# Editing a nanobody against a RelE/ParE family toxin

The starting design is a nanobody, modelled against a bacterial RelE/ParE family toxin from a type II toxin-antitoxin system.

Starting nanobody: EVQLVESGGGLVQPGGSLRLSCAASGFTFSDATMSWVRQAPGKGLEWIGRIYTPGLRLYNPSLKSLVTISRDNSKNTLYLQMNSLRAEDTATYYCAKNKDPNSLSYGPSAMDYWGQGTTVTVSS

Target toxin: MLTLNLTNDAVKFVNGLPPKQYTQVMRKVIDLLRNPRPNDSIQLKGATDGERRTDIGEYRIIYRHDEGALYIDVIGKRNDGAVYR

Here is the predicted structure of the unmutated complex.
Amino acid sequence: MLTLNLTNDAVKFVNGLPPKQYTQVMRKVIDLLRNPRPNDSIQLKGATDGERRTDIGEYRIIYRHDEGALYIDVIGKRNDGAVYR
Amino acid sequence: EVQLVESGGGLVQPGGSLRLSCAASGFTFSDATMSWVRQAPGKGLEWIGRIYTPGLRLYNPSLKSLVTISRDNSKNTLYLQMNSLRAEDTATYYCAKNKDPNSLSYGPSAMDYWGQGTTVTVSS
Repeated sequence: MLTLNLTNDAVKFVNGLPPKQYTQVMRKVIDLLRNPRPNDSIQLKGATDGERRTDIGEYRIIYRHDEGALYIDVIGKRNDGAVYR
Repeated sequence: EVQLVESGGGLVQPGGSLRLSCAASGFTFSDATMSWVRQAPGKGLEWIGRIYTPGLRLYNPSLKSLVTISRDNSKNTLYLQMNSLRAEDTATYYCAKNKDPNSLSYGPSAMDYWGQGTTVTVSS
């Protein structure tokens, strides 16, 4: 069973969501506790410590996991595409 | 008043290394997501990467192997280590503060404060 660890910024982000979006995002987080490698999860490009991303609706969850814990590093709106390059 | 002051730029030979610093003041540095951005002469802005408050670092994939971003919250300082520098890395390097610490946006509109930049010239 994985323990859940959320950063303070991730908590602030979800607590600012309307109730429907809060439920949508937090249900995805609960699903990650049961399976940290769902089919839509991929290794985050440009990250350095094995961070993964998974999406739900307009939102992206950036996280890590080990044998005992799930670490939610960032929850934010999905990027609108690069303005640079 | 928010201030970001880059330093450590200069002339370096190809293959060399350089560490840039960004001294921050006027905000709680440890609560901020910080970014590095560069602009080569005659080119647009290129996002290098960012470091989130818990220490997650996210790089432009094309630069990931060449750069390392770090921070020292006790000194209110952001760092950029660059290795194996090439002529195409000649640019002005900017430190920037993200508006939203949870931002996933790369664009310049995601930044609310910018430093004045420090110039790196890679030349033989």

All structures and binding outcomes here come from computation, and none has been measured. Numbering runs sequentially along each chain, not by an antibody scheme.

In the nanobody's CDR2, T53 hydrogen-bonds to target D9, L58 rests on target L44, G46 and A47, and Y59 pairs backbones with target G46. In CDR3, N102 meets target D9 and F13, L104 lies against target R60 and G76, and Y106 sits on A82 and Y84 in the target's C-terminal tail. Each trial edits the current lead, the best design so far.

## Nanobody L58 and the CDR3 loop

What happens when L58W and L104F swap both leucines for aromatics? Computed binding goes down sharply. The variant has no reliable pose to compare with the leucines' packing around target L44 and R60. Crowding is plausible, but either ring could be responsible.

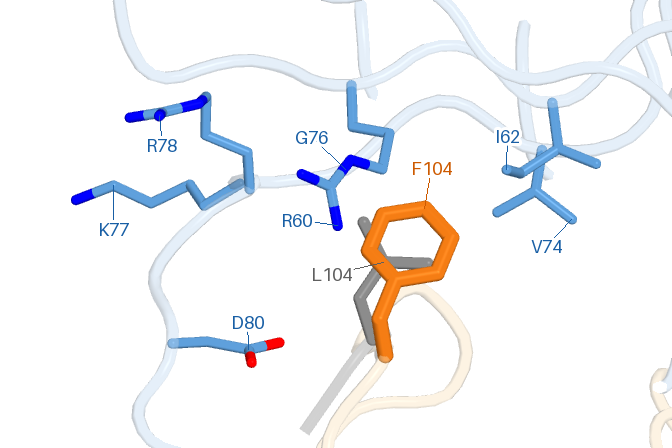
L104F near target R60, I62 and G76, with the old side chain gray, the new one orange and target residues blue. Only one of the repeated predictions is pictured each time, with dashes for its possible hydrogen bonds; a bond that most other predictions lack is treated as absent in the text.

What if L58W comes with Y106H instead? This is also a far poorer predicted binder, and its placement is uncertain. Suspicion falls on the shared tryptophan, though histidine also replaces the ring that lay on target A82 and Y84.

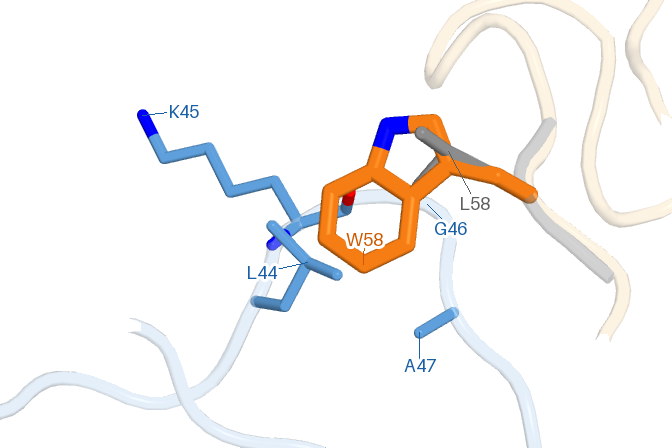
L58W, laid onto the earlier design's pose, beside target L44, G46 and A47.

How about L104V with S105L? The pair is expected to hurt badly. It shortens the side chain on target R60 and G76 and enlarges a serine that only grazed target N79 and D80. With no dependable pose, the cause stays open.

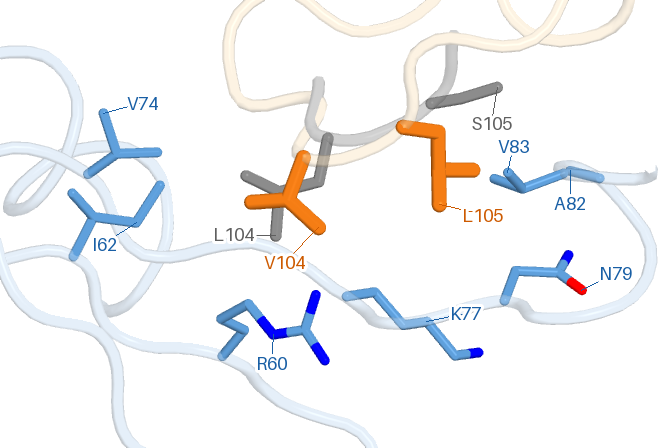
L104V and S105L among target R60, I62, N79 and V83.

What does G107V do? Computed binding goes up, making this the current lead. Glycine hardly reached target Y84, whereas valine rests on target A82. Nanobody L104 and P61 gain packing on target V83 and Y84 respectively, and nanobody S105 bonds to the target's D80 backbone. A fuller grip on the tail seems to outweigh nanobody R57 losing its hydrogen bond to target T48 and salt bridge to target D49.

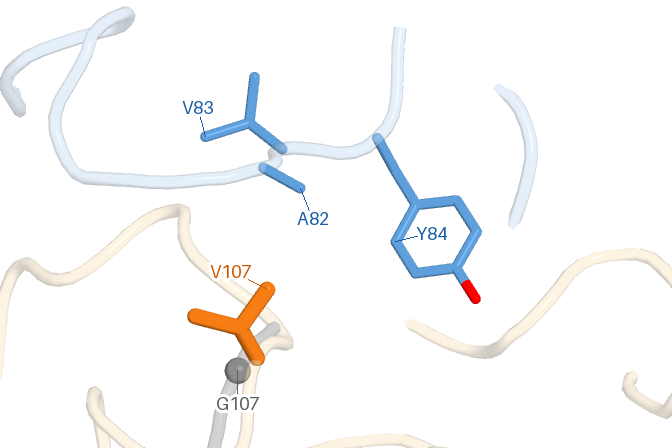
G107V next to target A82, V83 and Y84.

With V107 in place, how does Y106P fare? It gives a poorer predicted binder. Tyrosine covered target A82, V83 and Y84 and shared a backbone hydrogen bond with A82, while proline keeps only the Y84 contact. Nanobody L104 and S105 also lose tail contacts, which may add to the cost in this design.

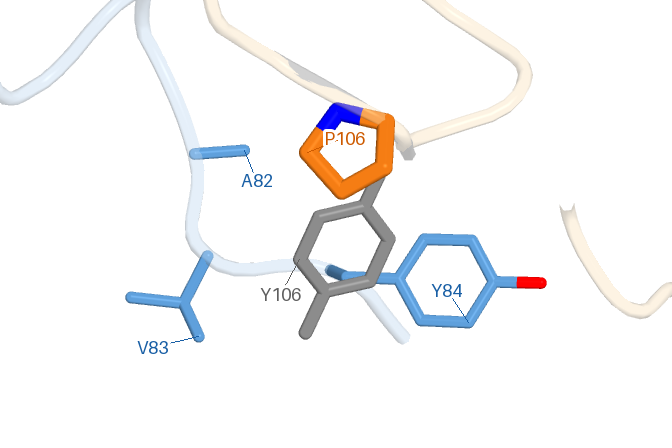
Y106P alongside target A82, V83 and Y84.

Does L104M make a difference? Predicted binding is about level, so the current lead stays. Methionine keeps leucine's contacts with target R60, I62 and G76, trading V83 for V74 and K77. Nanobody R57 regains its salt bridge, while hydrogen bonds to target A82 disappear. A flexible nonpolar chain apparently fits here too.

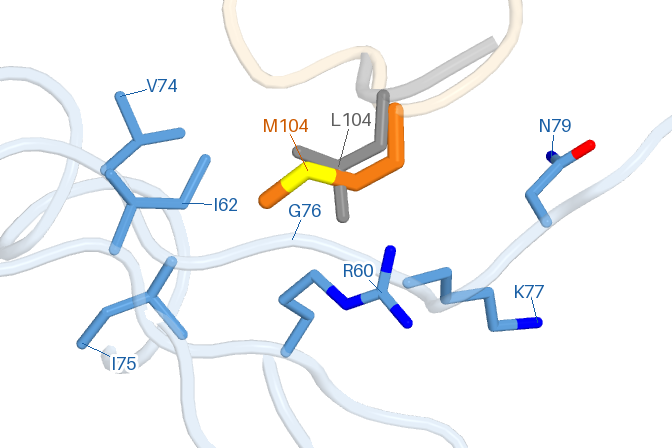
L104M with target R60, I62, V74, G76 and K77.

## CDR2 and CDR3 side by side

What comes of R57S plus N102R? Computed binding falls steeply, and no trustworthy pose emerges. Nanobody R57 was only brushing the target, but N102 bonded to the backbone of target D9 and lay against F13. That makes the long arginine at 102 the likelier cause, though neither edit is tested alone.

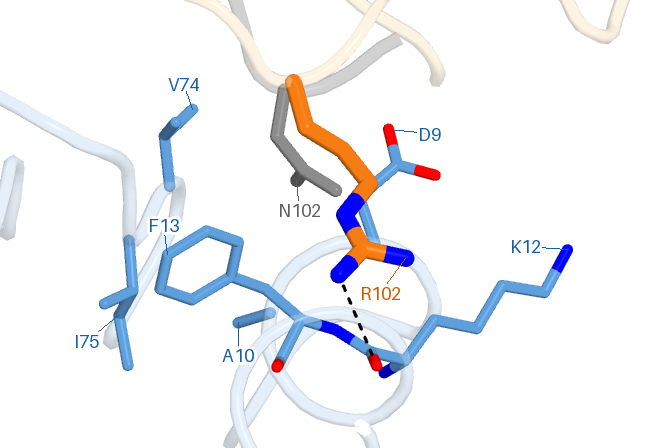
N102R near target D9, A10, K12 and F13.

And S105F with Y106L? Together they are expected to hurt a great deal. Serine was bonding to the backbone of target D80 and A82, which a phenyl ring cannot do, and leucine lacks the flat face tyrosine laid along the tail. These are only inferences, since the variant cannot be placed with confidence.

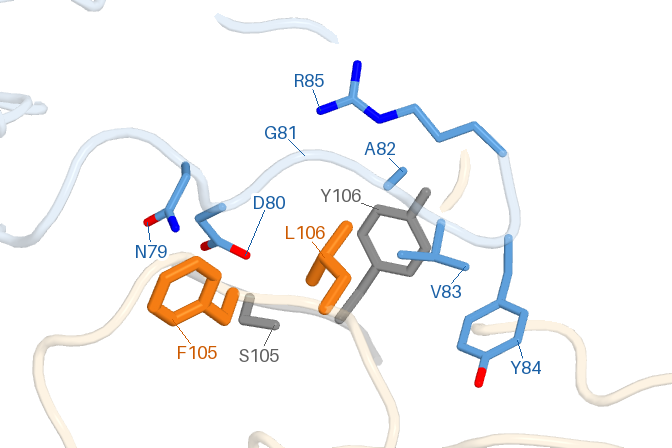
S105F and Y106L along target N79 through R85.

Where do P54V and L58I take the design? To a better predicted binder, and both are carried forward. Valine lies on target T7 as proline did, and isoleucine keeps leucine's target partners, L44, G46 and A47. Nanobody L104 picks up target K77, while nanobody S105 loses its hydrogen bonds to the tail. These contacts do not clearly explain the gain or assign it to either edit.

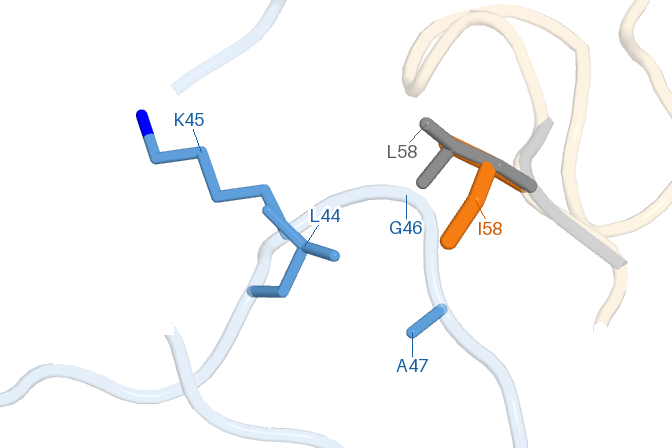
L58I against target L44, K45, G46 and A47.

## Along the target's tail

What is the effect of V107D? Computed binding goes down. In the current lead valine only skims target A82, and aspartate likewise only skims A82 and V83. Elsewhere, nanobody W47 and N60 lose target Y84, and nanobody I58 loses target G46. A charge beside nonpolar residues may unsettle the fit.

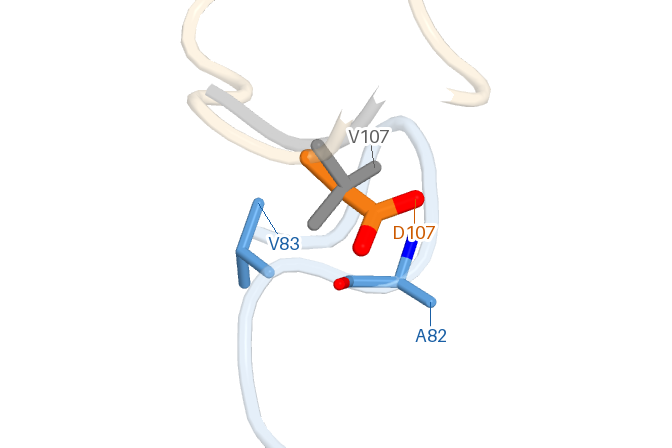
V107D beside target A82 and V83.

How do L56N and Y106I perform together? They make a much poorer predicted binder, with no credible pose. Leucine had leaned on target E51, and tyrosine had covered target A82 through Y84, with hydrogen bonds to the G81 and A82 backbones. Disturbing either site could account for the drop.

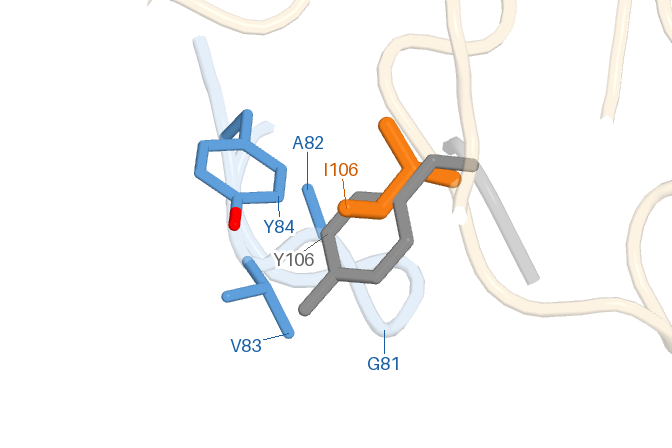
Y106I by target G81, A82, V83 and Y84.

What about S105W alone? It is expected to hurt severely. Serine made only glancing contact, and tryptophan presses on target N79 and V83, but nanobody W47 and P61 both come off target Y84. The big ring may win its contacts by displacing the tail.

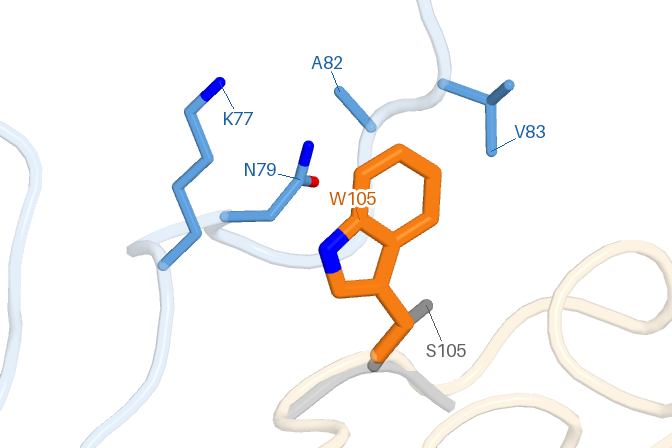
S105W amid target K77, N79, A82 and V83.

## Around target T7 and D9, and across to CDR3

Does removing a methyl group, with T53S, matter? Yes, computed binding drops. Threonine hydrogen-bonded to target D9, which serine scarcely reaches despite keeping a hydroxyl. The methyl may help aim that hydroxyl. Nanobody D100 also ends up near the like-charged target D80.

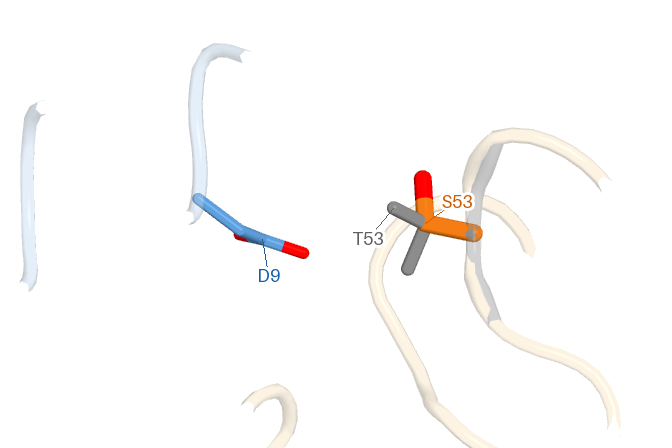
T53S and target D9.

What of a larger polar residue, with T53H? The result is a far poorer predicted binder. Histidine keeps a hydrogen bond to target D9 and adds packing there, yet nanobody I58 loses target G46 and nanobody N60 loses its bond to target Y84. Alongside the serine result, this suggests that shape matters as well as the bond.

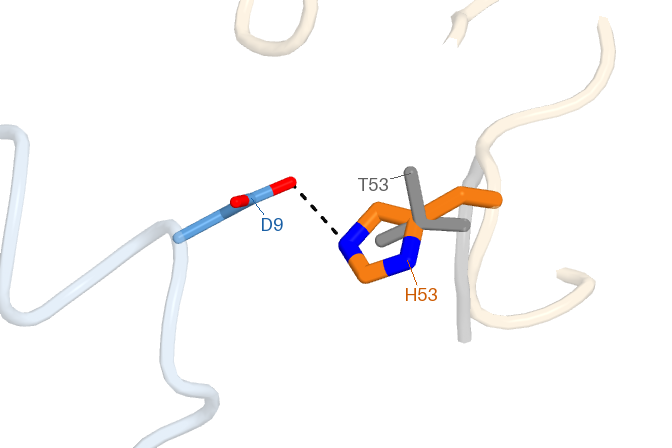
T53H next to target D9.

What happens when V54Q is combined with Y106P? Computed binding goes up, and the pair enters the current lead. Glutamine rests on target T7, as valine did. Proline gives up tyrosine's hydrogen bonds and packing, retaining just a light touch on target Y84. Nanobody L104 gains target I62, but further tail contacts vanish, so the contacts do not explain the rise. Y106P alone was expected to hurt an earlier lead, so glutamine, the intervening edits or their combination could make the difference.

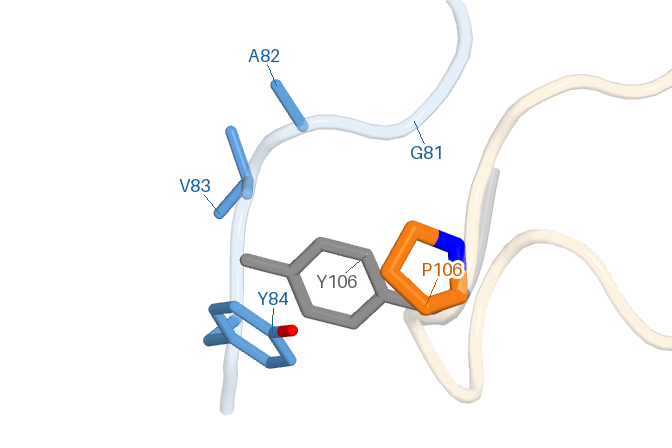
Y106P near target G81, A82, V83 and Y84.

How does the design respond to Y52F with L104R? Computed binding plunges, leaving no reliable pose. The first edit takes the hydroxyl off a ring that lay on target V74. The second puts a positive charge where leucine met target R60, I62, G76 and K77. Repulsion from R60 and K77 is a reasonable guess, though Y52F may contribute.

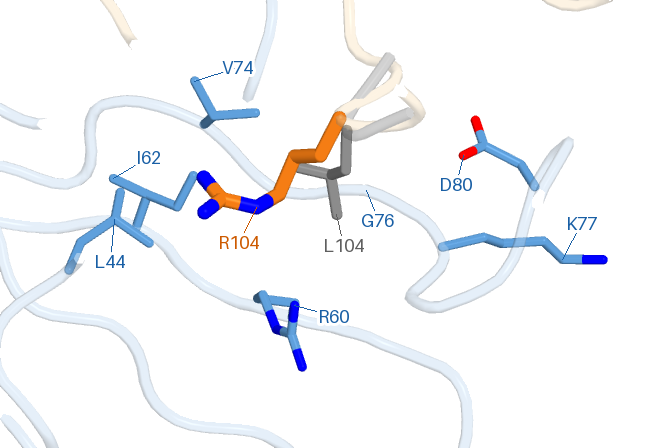
L104R, laid onto the earlier design's pose, among target R60, I62, G76 and K77.

## What this target wants from a binder

The best design overall carries P54Q, L58I, Y106P and G107V relative to the start. It is a far better predicted binder, with a confidently modelled interface.

Final nanobody: EVQLVESGGGLVQPGGSLRLSCAASGFTFSDATMSWVRQAPGKGLEWIGRIYTQGLRIYNPSLKSLVTISRDNSKNTLYLQMNSLRAEDTATYYCAKNKDPNSLSPVPSAMDYWGQGTTVTVSS

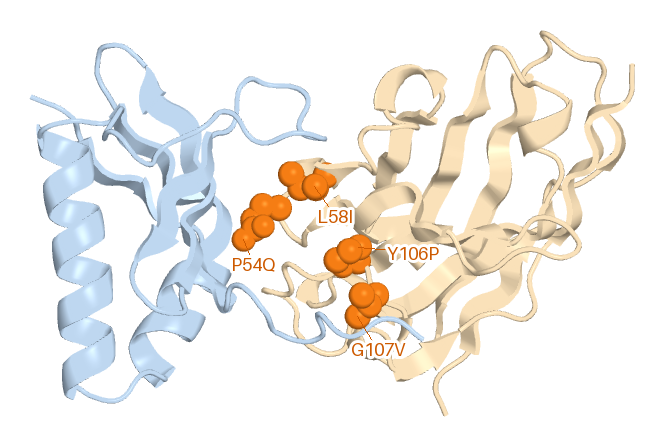
The whole final complex, with the target pale blue, the nanobody pale orange and side chains that differ from the start as orange spheres.

In CDR2, the predictions favor threonine at 53 for target D9, over both serine and histidine. The best design puts Q54 on target T7 and I58 on target L44 and A47, though each arrived with another edit. It also keeps nanobody Y52 on target V74, nanobody Y59 and K64 on the target's G46 to T48 stretch, and nanobody N102 on target D9 and F13. None of these retained contacts is tested in isolation.

In CDR3, the predictions favor leucine or methionine at 104, against target R60, I62 and G76, a small serine at 105, and nonpolar valine at 107 for target A82 and V83. Position 106 depends on context, with proline coming out ahead only in the design that also carries Q54 and I58.

The predictions argue against tryptophan at 105 and aspartate at 107. Less certainly, since these edits came in pairs, they disfavor tryptophan at 58, arginine at 102, and phenylalanine, valine or arginine at 104. Extra bulk deserves particular care, because a large side chain can add local contacts while computed binding as a whole goes down.